# Substitutions in a minibinder against an archaeal Roadblock/LAMTOR2 protein

A loop phenylalanine, set between a helix and a β-strand, marked the site examined on the Roadblock/LAMTOR2 domain-containing protein of a Candidatus Bathyarchaeota archaeon. All structures and binding outcomes described here were computational estimates, and none was measured.

Target sequence: MNREEWPIMELEELLDALLALDPHVRKVGVIGEFGTTSLMKSRPGLVEVLLDKEDKLKIIFSIVVDSFRQFESESGVGHLNLTAVYYQDLYFFLFPYGGYVIGISCDPGPIEEITRRIVNFVERLRGGKTSPCHLQERRAQPLEI

Starting minibinder, 67 residues: SAIEELAEILKRALERFGFKSVKIEIESGKNTETAYIKSEDGSILFLVYLIKDENGRENIYIFVSFS

Backbone model:
């Protein structure tokens, strides 16, 4: 209904673009209730790793999804851009798009550069060609604390 | 405000998932606001940045740290 009126990239096309965004991107998909994923795509040749931390991450994802939905419901403003979860063995990024929550998992690497690429991509999806300067300024400030 | 509302939502969600004595601290800058939502034992921290651009559009970024 409202999603049908939006000139947005199709989910399949979006997931392909995210997989190509950085060589550290492992998997992309839609995050649902209880931290589950659907419509999942993986980097070609990816070998699955068993994570003993998945329970903690599912709790974090559940909190984020629940909060996104409640904030949208109460505020009526869809301006939440990105949630980043940095965990020793993997990095995760979640953002709302077209009534969905999109999730990205990444191998460890140059965390500031990976984050910047994802933030830039998300900003372009919102139709804003905003420079990453404002995000870089904010990230530098928190990292010094 | 939007950052106070989101911080309270995150606090309630953390409490629903079993985190104890969750506290909110908010810092304000020129065109930014920052909220720290954390558990008493330091096992989880949500850091929320709100930045307002020249058109008044609010952009929110959340960073999560946990142990």
């Amino acid at each position: 209904m409202n999603r049908e009126e939006w000139p947005i990239m199709e989910l399949e096309e979006l997931l392909d673009a995210l997989l190509a965004l950085d060589p550290h991107v492992r998997k992309v998909g839609v995050i649902g209730e209880f931290g589950t994923t659907s419509l999942m795509k993986s980097r070609p040749g990816l070998v699955e790793v068993l994570l003993d931390k998945e329970d903690k991450l599912k709790i974090i994802f559940s909190i984020v999804v629940d909060s996104f939905r409640q904030f949208e419901s109460e505020s009526g403003v869809g301006h939440l851009n990105l949630t980043a979860v940095y965990y020793q063995d993997l990095y995760f990024f979640l953002f709302p798009y077209g009534g969905y929550v999109i999730g990205i998992s990444c191998d460890p690497g140059p965390i500031e550069e990976i984050t910047r690429r994802i933030v830039n991509f998300v900003e372009r999806l919102r139709g804003g060609k905003t420079s990453p300067c404002h995000l870089q300024e904010r990230r530098a400030q928190p990292l010094e604390i | 405000s939007a950052i106070e509302e989101l911080a309270e939502i995150l606090k309630r969600a953390l409490e629903r998932f079993g985190f104890k004595s969750v506290k909110i601290e908010i810092e304000s800058g020129k065109n930014t606001e920052t909220a720290y939502i954390k558990s008493e034992d330091g096992s989880i921290l949500f850091l929320v940045y709100l930045i307002k651009d020249e058109n008044g559009r609010e952009n929110i970024y959340i960073f999560v740290s946990f142990s």

In the starting model, binder strand 4 paired with the target backbone from H79 to A84, while binder helix 1 lay against target I59, I63, S67 and the loop phenylalanine, F71. Each mutant was compared with the parent sequence, meaning the best design at that point.

## F46I and Y61V

Combining F46I in strand 3 with Y61V in strand 4 was predicted to be strongly deleterious. Binder F46 had rested on target I63 and V64, while Y61 had hydrogen-bonded to target N81 and E123 and touched L82, V119 and L135. Valine offers neither that reach nor a hydroxyl, but the mutant could not be placed reliably, so the cause remained uncertain.

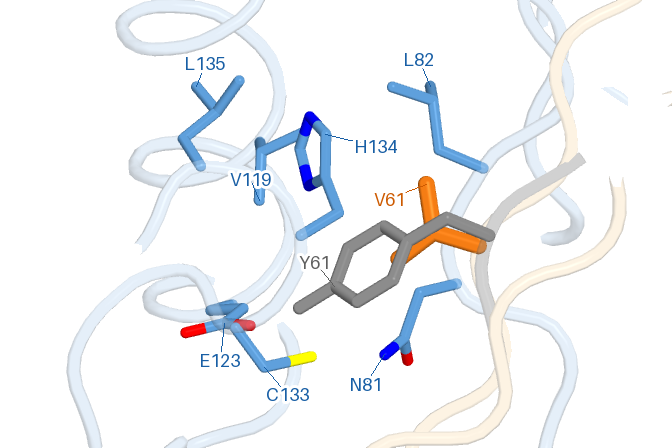
Y61V is shown with the old side chain in gray, the new one in orange, and target residues including N81, V119 and E123 in blue. The close-ups each come from a single predicted structure, whose polar contacts are dashed; the text goes by what most predictions agree on, which may be fewer bonds.

## F46H and I62K

The predicted effect of F46H with I62K was strongly negative. Binder I62, in strand 4, had contacted target L80 and T83. No dependable complex emerged, although placing a charge there and a polar ring beside target I63 and V64 plausibly disfavored burial.

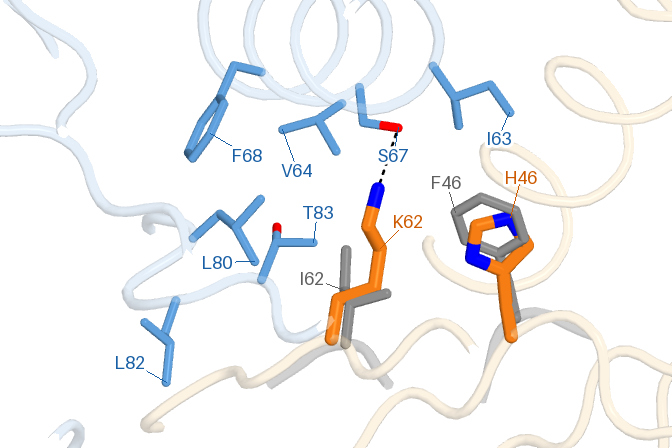
I62K and F46H appear with target I63, V64, L80 and T83.

## N59Q and Y61H

In strand 4, N59Q and Y61H were together predicted to be highly deleterious. Binder N59 had hydrogen-bonded to target N81 and R126, beside the bonds made by Y61. A longer amide and a smaller ring may have mismatched this polar network, but the mutant's binding mode was unresolved.

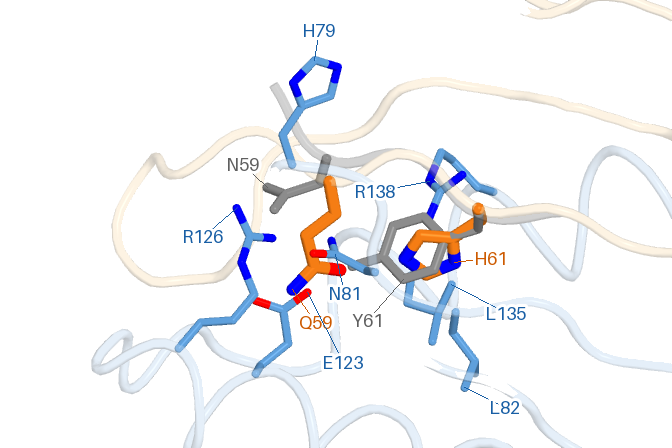
Y61H and N59Q are laid onto the earlier design's pose, with target N81, E123 and R126.

## L6N and F63L

For L6N in helix 1 and F63L in strand 4, the predicted effect was negative. Binder N6 retained contact with target F71 and added a hydrogen bond to the V77 backbone. Binder L63 kept target A84 but lost Y86 and R139, suggesting that the new bond did not offset the reduced packing.

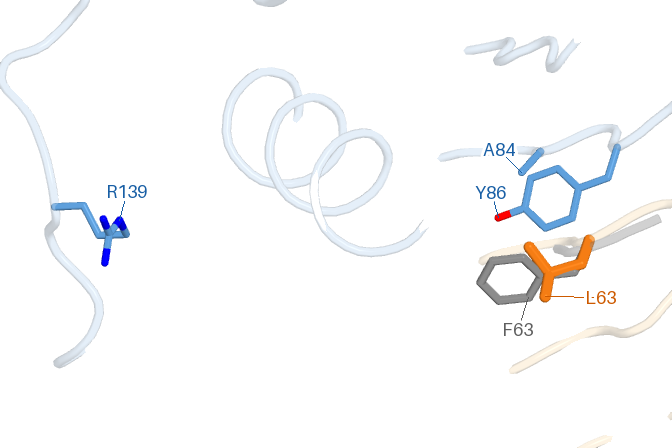
F63L is drawn beside target A84, Y86 and R139.

## E58I and I60V

The strand 4 pair E58I and I60V was predicted to be deleterious. Binder E58 had only grazed the target, whereas I58 met target V77 and formed a backbone hydrogen bond with H79. Binder V60 still touched target F71, H79 and L80, so the contacts did not explain the decline.

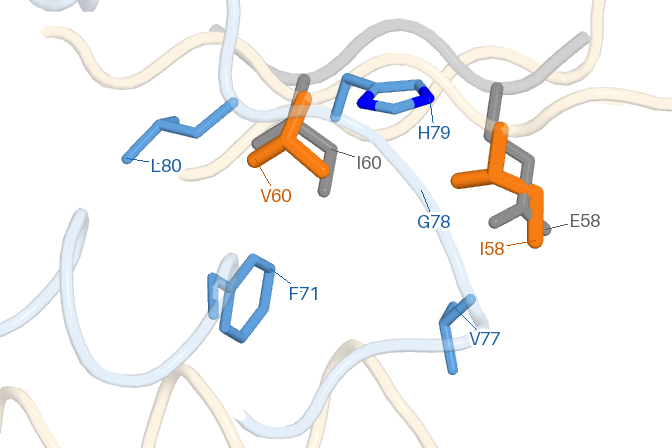
I60V and E58I are shown with target F71, V77, H79 and L80.

## R16K and E58S

R16K with E58S was predicted to be neutral, and the parent sequence was retained. In helix 1, lysine maintained arginine's salt bridge to target D66. Binder S58 gained a backbone hydrogen bond to target H79, while some packing against target S67 and N81 disappeared.

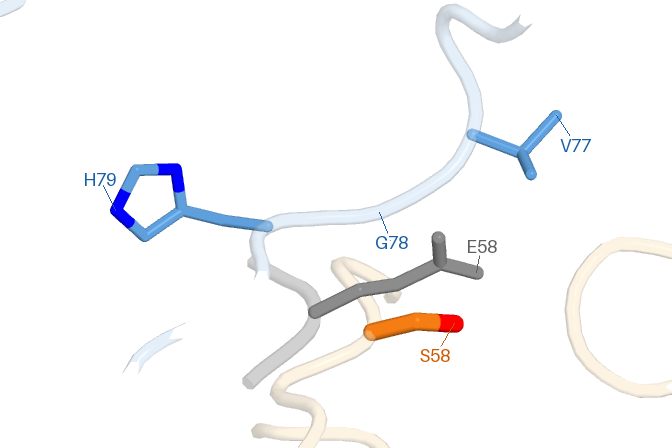
E58S appears beside target V77, G78 and H79.

## Y49E and I51L

Y49E and I51L, both in strand 3, had no appreciable predicted effect and were not carried forward. Binder Y49 had lacked a consistent partner, and E49 only brushed target L135. Either side chain at position 51 made marginal contact with target H134, consistent with a peripheral role in this pose.

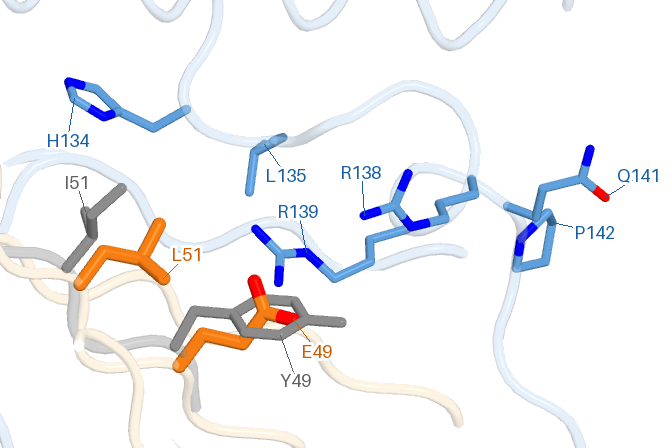
Y49E and I51L are drawn with target H134, L135 and R138.

## Y61D and V64W

Introducing Y61D and V64W into strand 4 had a strongly negative predicted effect. Binder V64 had fitted against target I60 and V85, where tryptophan may have been too bulky, and aspartate at position 61 may have been repelled by target E123. Without a trustworthy model of the complex, both explanations remained tentative.

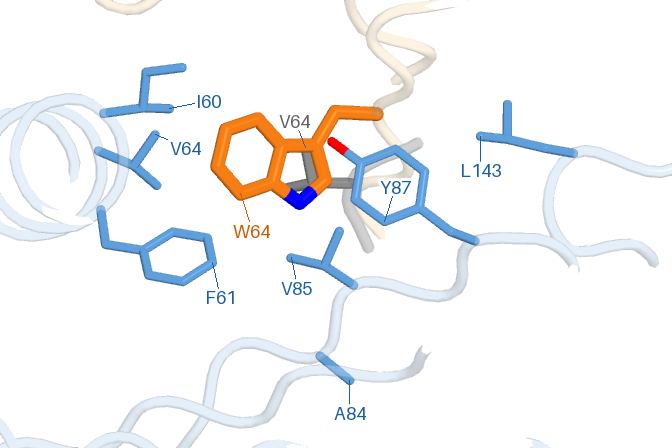
V64W is shown with target I60, V85 and Y87.

## L10Y and F17Y

The helix 1 substitutions L10Y and F17Y were predicted to be strongly beneficial, and this mutant became the parent sequence. Binder L10 had contacted target S67; Y10 also hydrogen-bonded to it and reached I63. Tyrosine may suit this patch because it offers a ring to the isoleucine and a polar partner to the serine.

Binder Y17 stayed against target I59 and I63. The binder also shifted, bringing its L6 and I60 onto target V77 and its F66 onto K53, while binder I9 and Y61 lost some packing. The gain could not be assigned to either substitution alone.

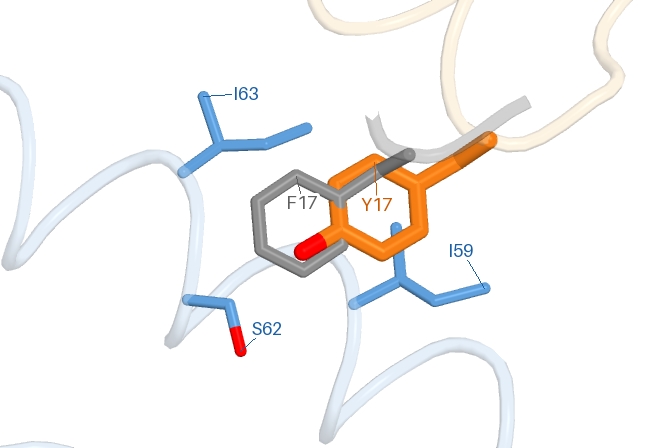
F17Y appears with target I59, S62 and I63.

## Y10L and Y49L

The reversion Y10L, combined with Y49L, was predicted to be deleterious. Binder L10 still touched target S67 but gave up the hydrogen bond and the contact with I63. In the shifted parent, binder Y49 lay against target L135 and R138, whereas L49 found no lasting partner. Either missing tyrosine could have contributed.

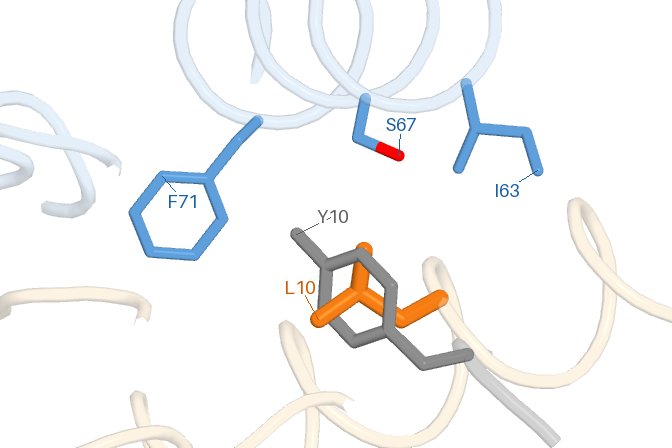
Y10L is drawn beside target I63, S67 and F71.

## K38I and F63W

The predicted effect of K38I and F63W was markedly negative. Binder position 38, in strand 2, had no regular target contact with either side chain. Binder W63 retained target A84 but exchanged Y86, L135 and A140 for I111 and T115, suggesting that the larger ring could not settle where phenylalanine had.

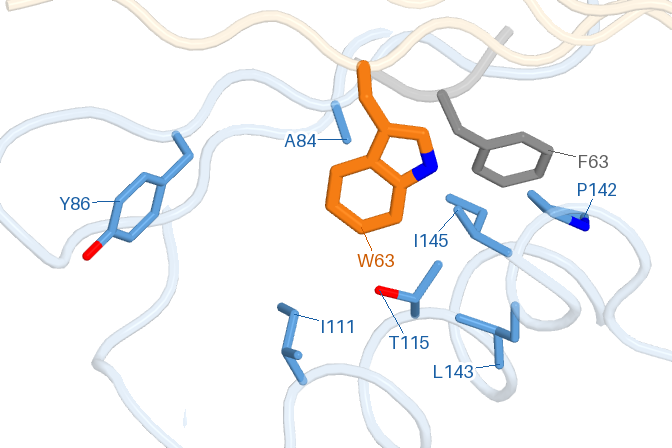
F63W is shown with target A84, Y86, I111 and T115.

## F19K and F66L

F19K in a loop and F66L in strand 4 were predicted to be highly deleterious. Binder K19 lost the contact that F19 had made with target K56. Binder L66 kept target I60, V85 and Y87 and gained a backbone bond to Y86, but no longer reached K53, K56 or L57. Removing both rings probably left this patch poorly covered.

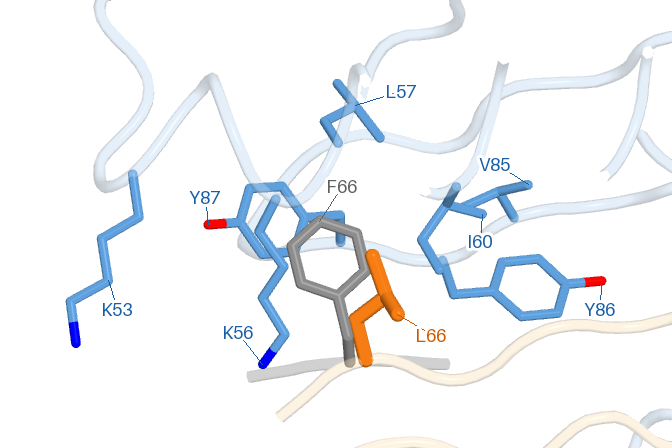
F66L appears with target K53, K56, L57, I60, V85 and Y87.

## V64M and F66W

A mutant carrying V64M and F66W was predicted to be strongly deleterious. Binder M64 reproduced valine's contacts, but W66 held only target K56 and I60, losing K53, L57, V85 and Y87. As leucine had also shed contacts here, the pocket appeared to prefer phenylalanine's shape, although neither substitution was tested alone.

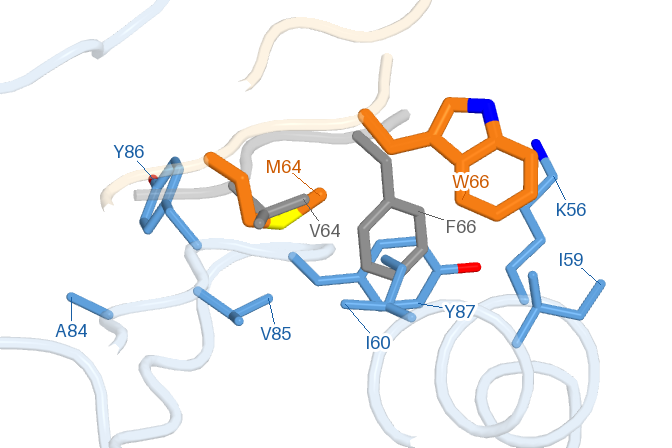
F66W and V64M are drawn with target K56, I60, V85 and Y87.

## T32V and I60A

T32V in strand 2 with I60A in strand 4 had a large negative predicted effect. Binder V32 engaged target R138, which threonine had only skimmed. Binder A60 kept its backbone bonds and target L80 but lost packing against F71, V77, G78 and H79, and the binder moved. Alanine probably left this hydrophobic site underfilled.

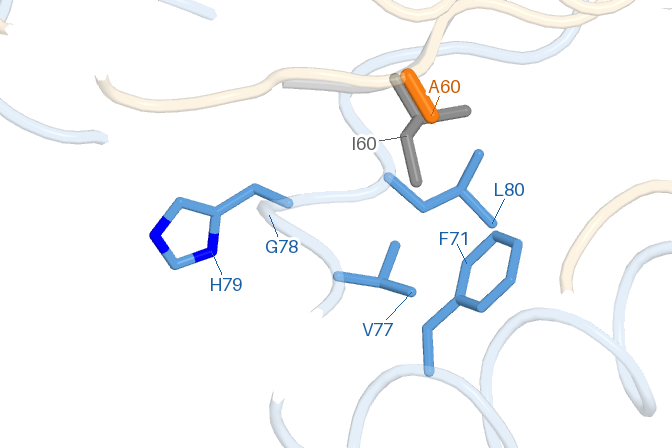
I60A is shown beside target F71, V77, H79 and L80.

## R57K and F63L

Together, R57K and F63L in strand 4 were predicted to be highly deleterious. Binder K57 touched target H79, whereas R57 had no persistent partner in this parent. Binder L63 retained only target A84, losing Y86, L135 and A140, and the pose changed. The recurrence of this loss with leucine suggested a need for an aromatic ring.

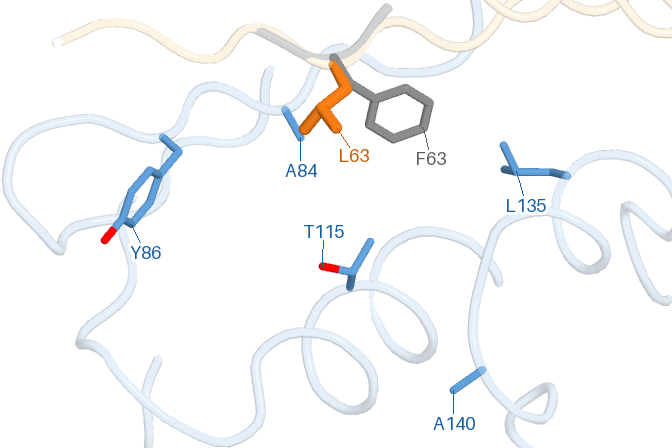
F63L appears with target A84, Y86, L135 and A140.

## I62V and F63Y

For I62V and F63Y, the predicted effect was positive, and both were carried forward. Binder V62 preserved the backbone bonds to target L82 and A84 and the packing on T83. It released target L80, which binder L6 now contacted. Binder Y63 kept target A84, Y86 and L135 and reached R138 in place of A140. Tyrosine may have preserved phenylalanine's fit while presenting a polar tip, but the two substitutions were not separated.

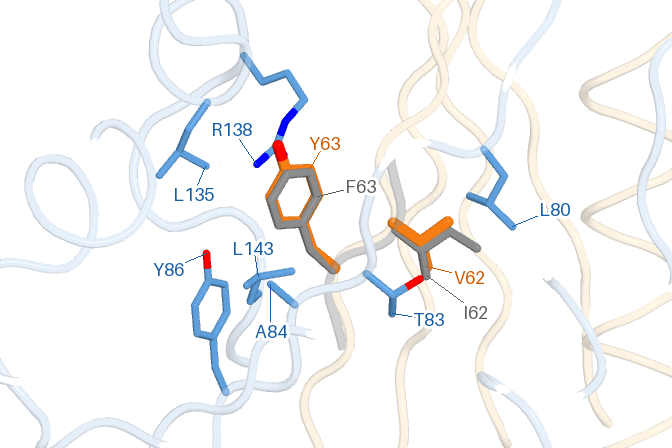
F63Y and I62V are drawn with target L80, T83, Y86, L135 and R138.

## The design with L10Y, F17Y, I62V and F63Y

The best design carried these four substitutions. It was predicted to be far better than the starting sequence, and its interface was modelled with confidence.

Final sequence: SAIEELAEIYKRALERYGFKSVKIEIESGKNTETAYIKSEDGSILFLVYLIKDENGRENIYVYVSFS

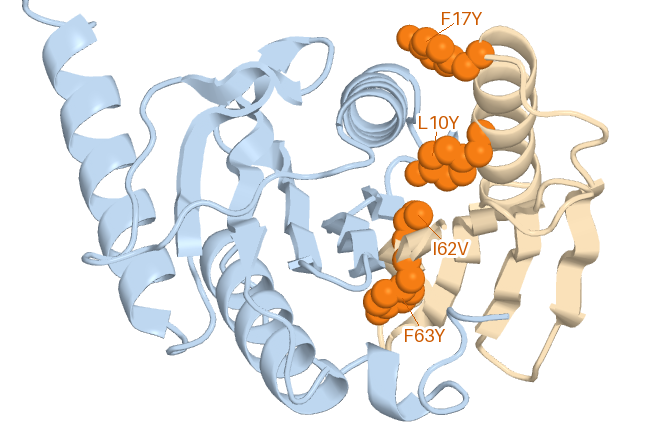
The final complex is shown with the target in pale blue, the binder in pale orange, and side chains that differ from the start as orange spheres.

The predictions favored a binder strand, positions 58 to 64, paired with the target backbone from H79 to Y86. Along it, they favored isoleucine at 60 against target F71 and L80, asparagine at 59 and tyrosine at 61 for the polar patch around target N81 and E123, and compact hydrophobic residues at 62 and 64. Single aromatic rings were preferred at binder 63, against target Y86 and L135, and at 66, where phenylalanine spanned the pocket between target K53 and Y87. Over the target helix bearing I59, I63 and S67, the preferred design placed tyrosines at 10 and 17 and retained F46.

Because substitutions came in pairs, these preferences were inferences. Disfavored mutants included those with smaller residues at binder 60 or 61, charges at 61 or 62, leucine at 63 or 66, and tryptophan at 63, 64 or 66.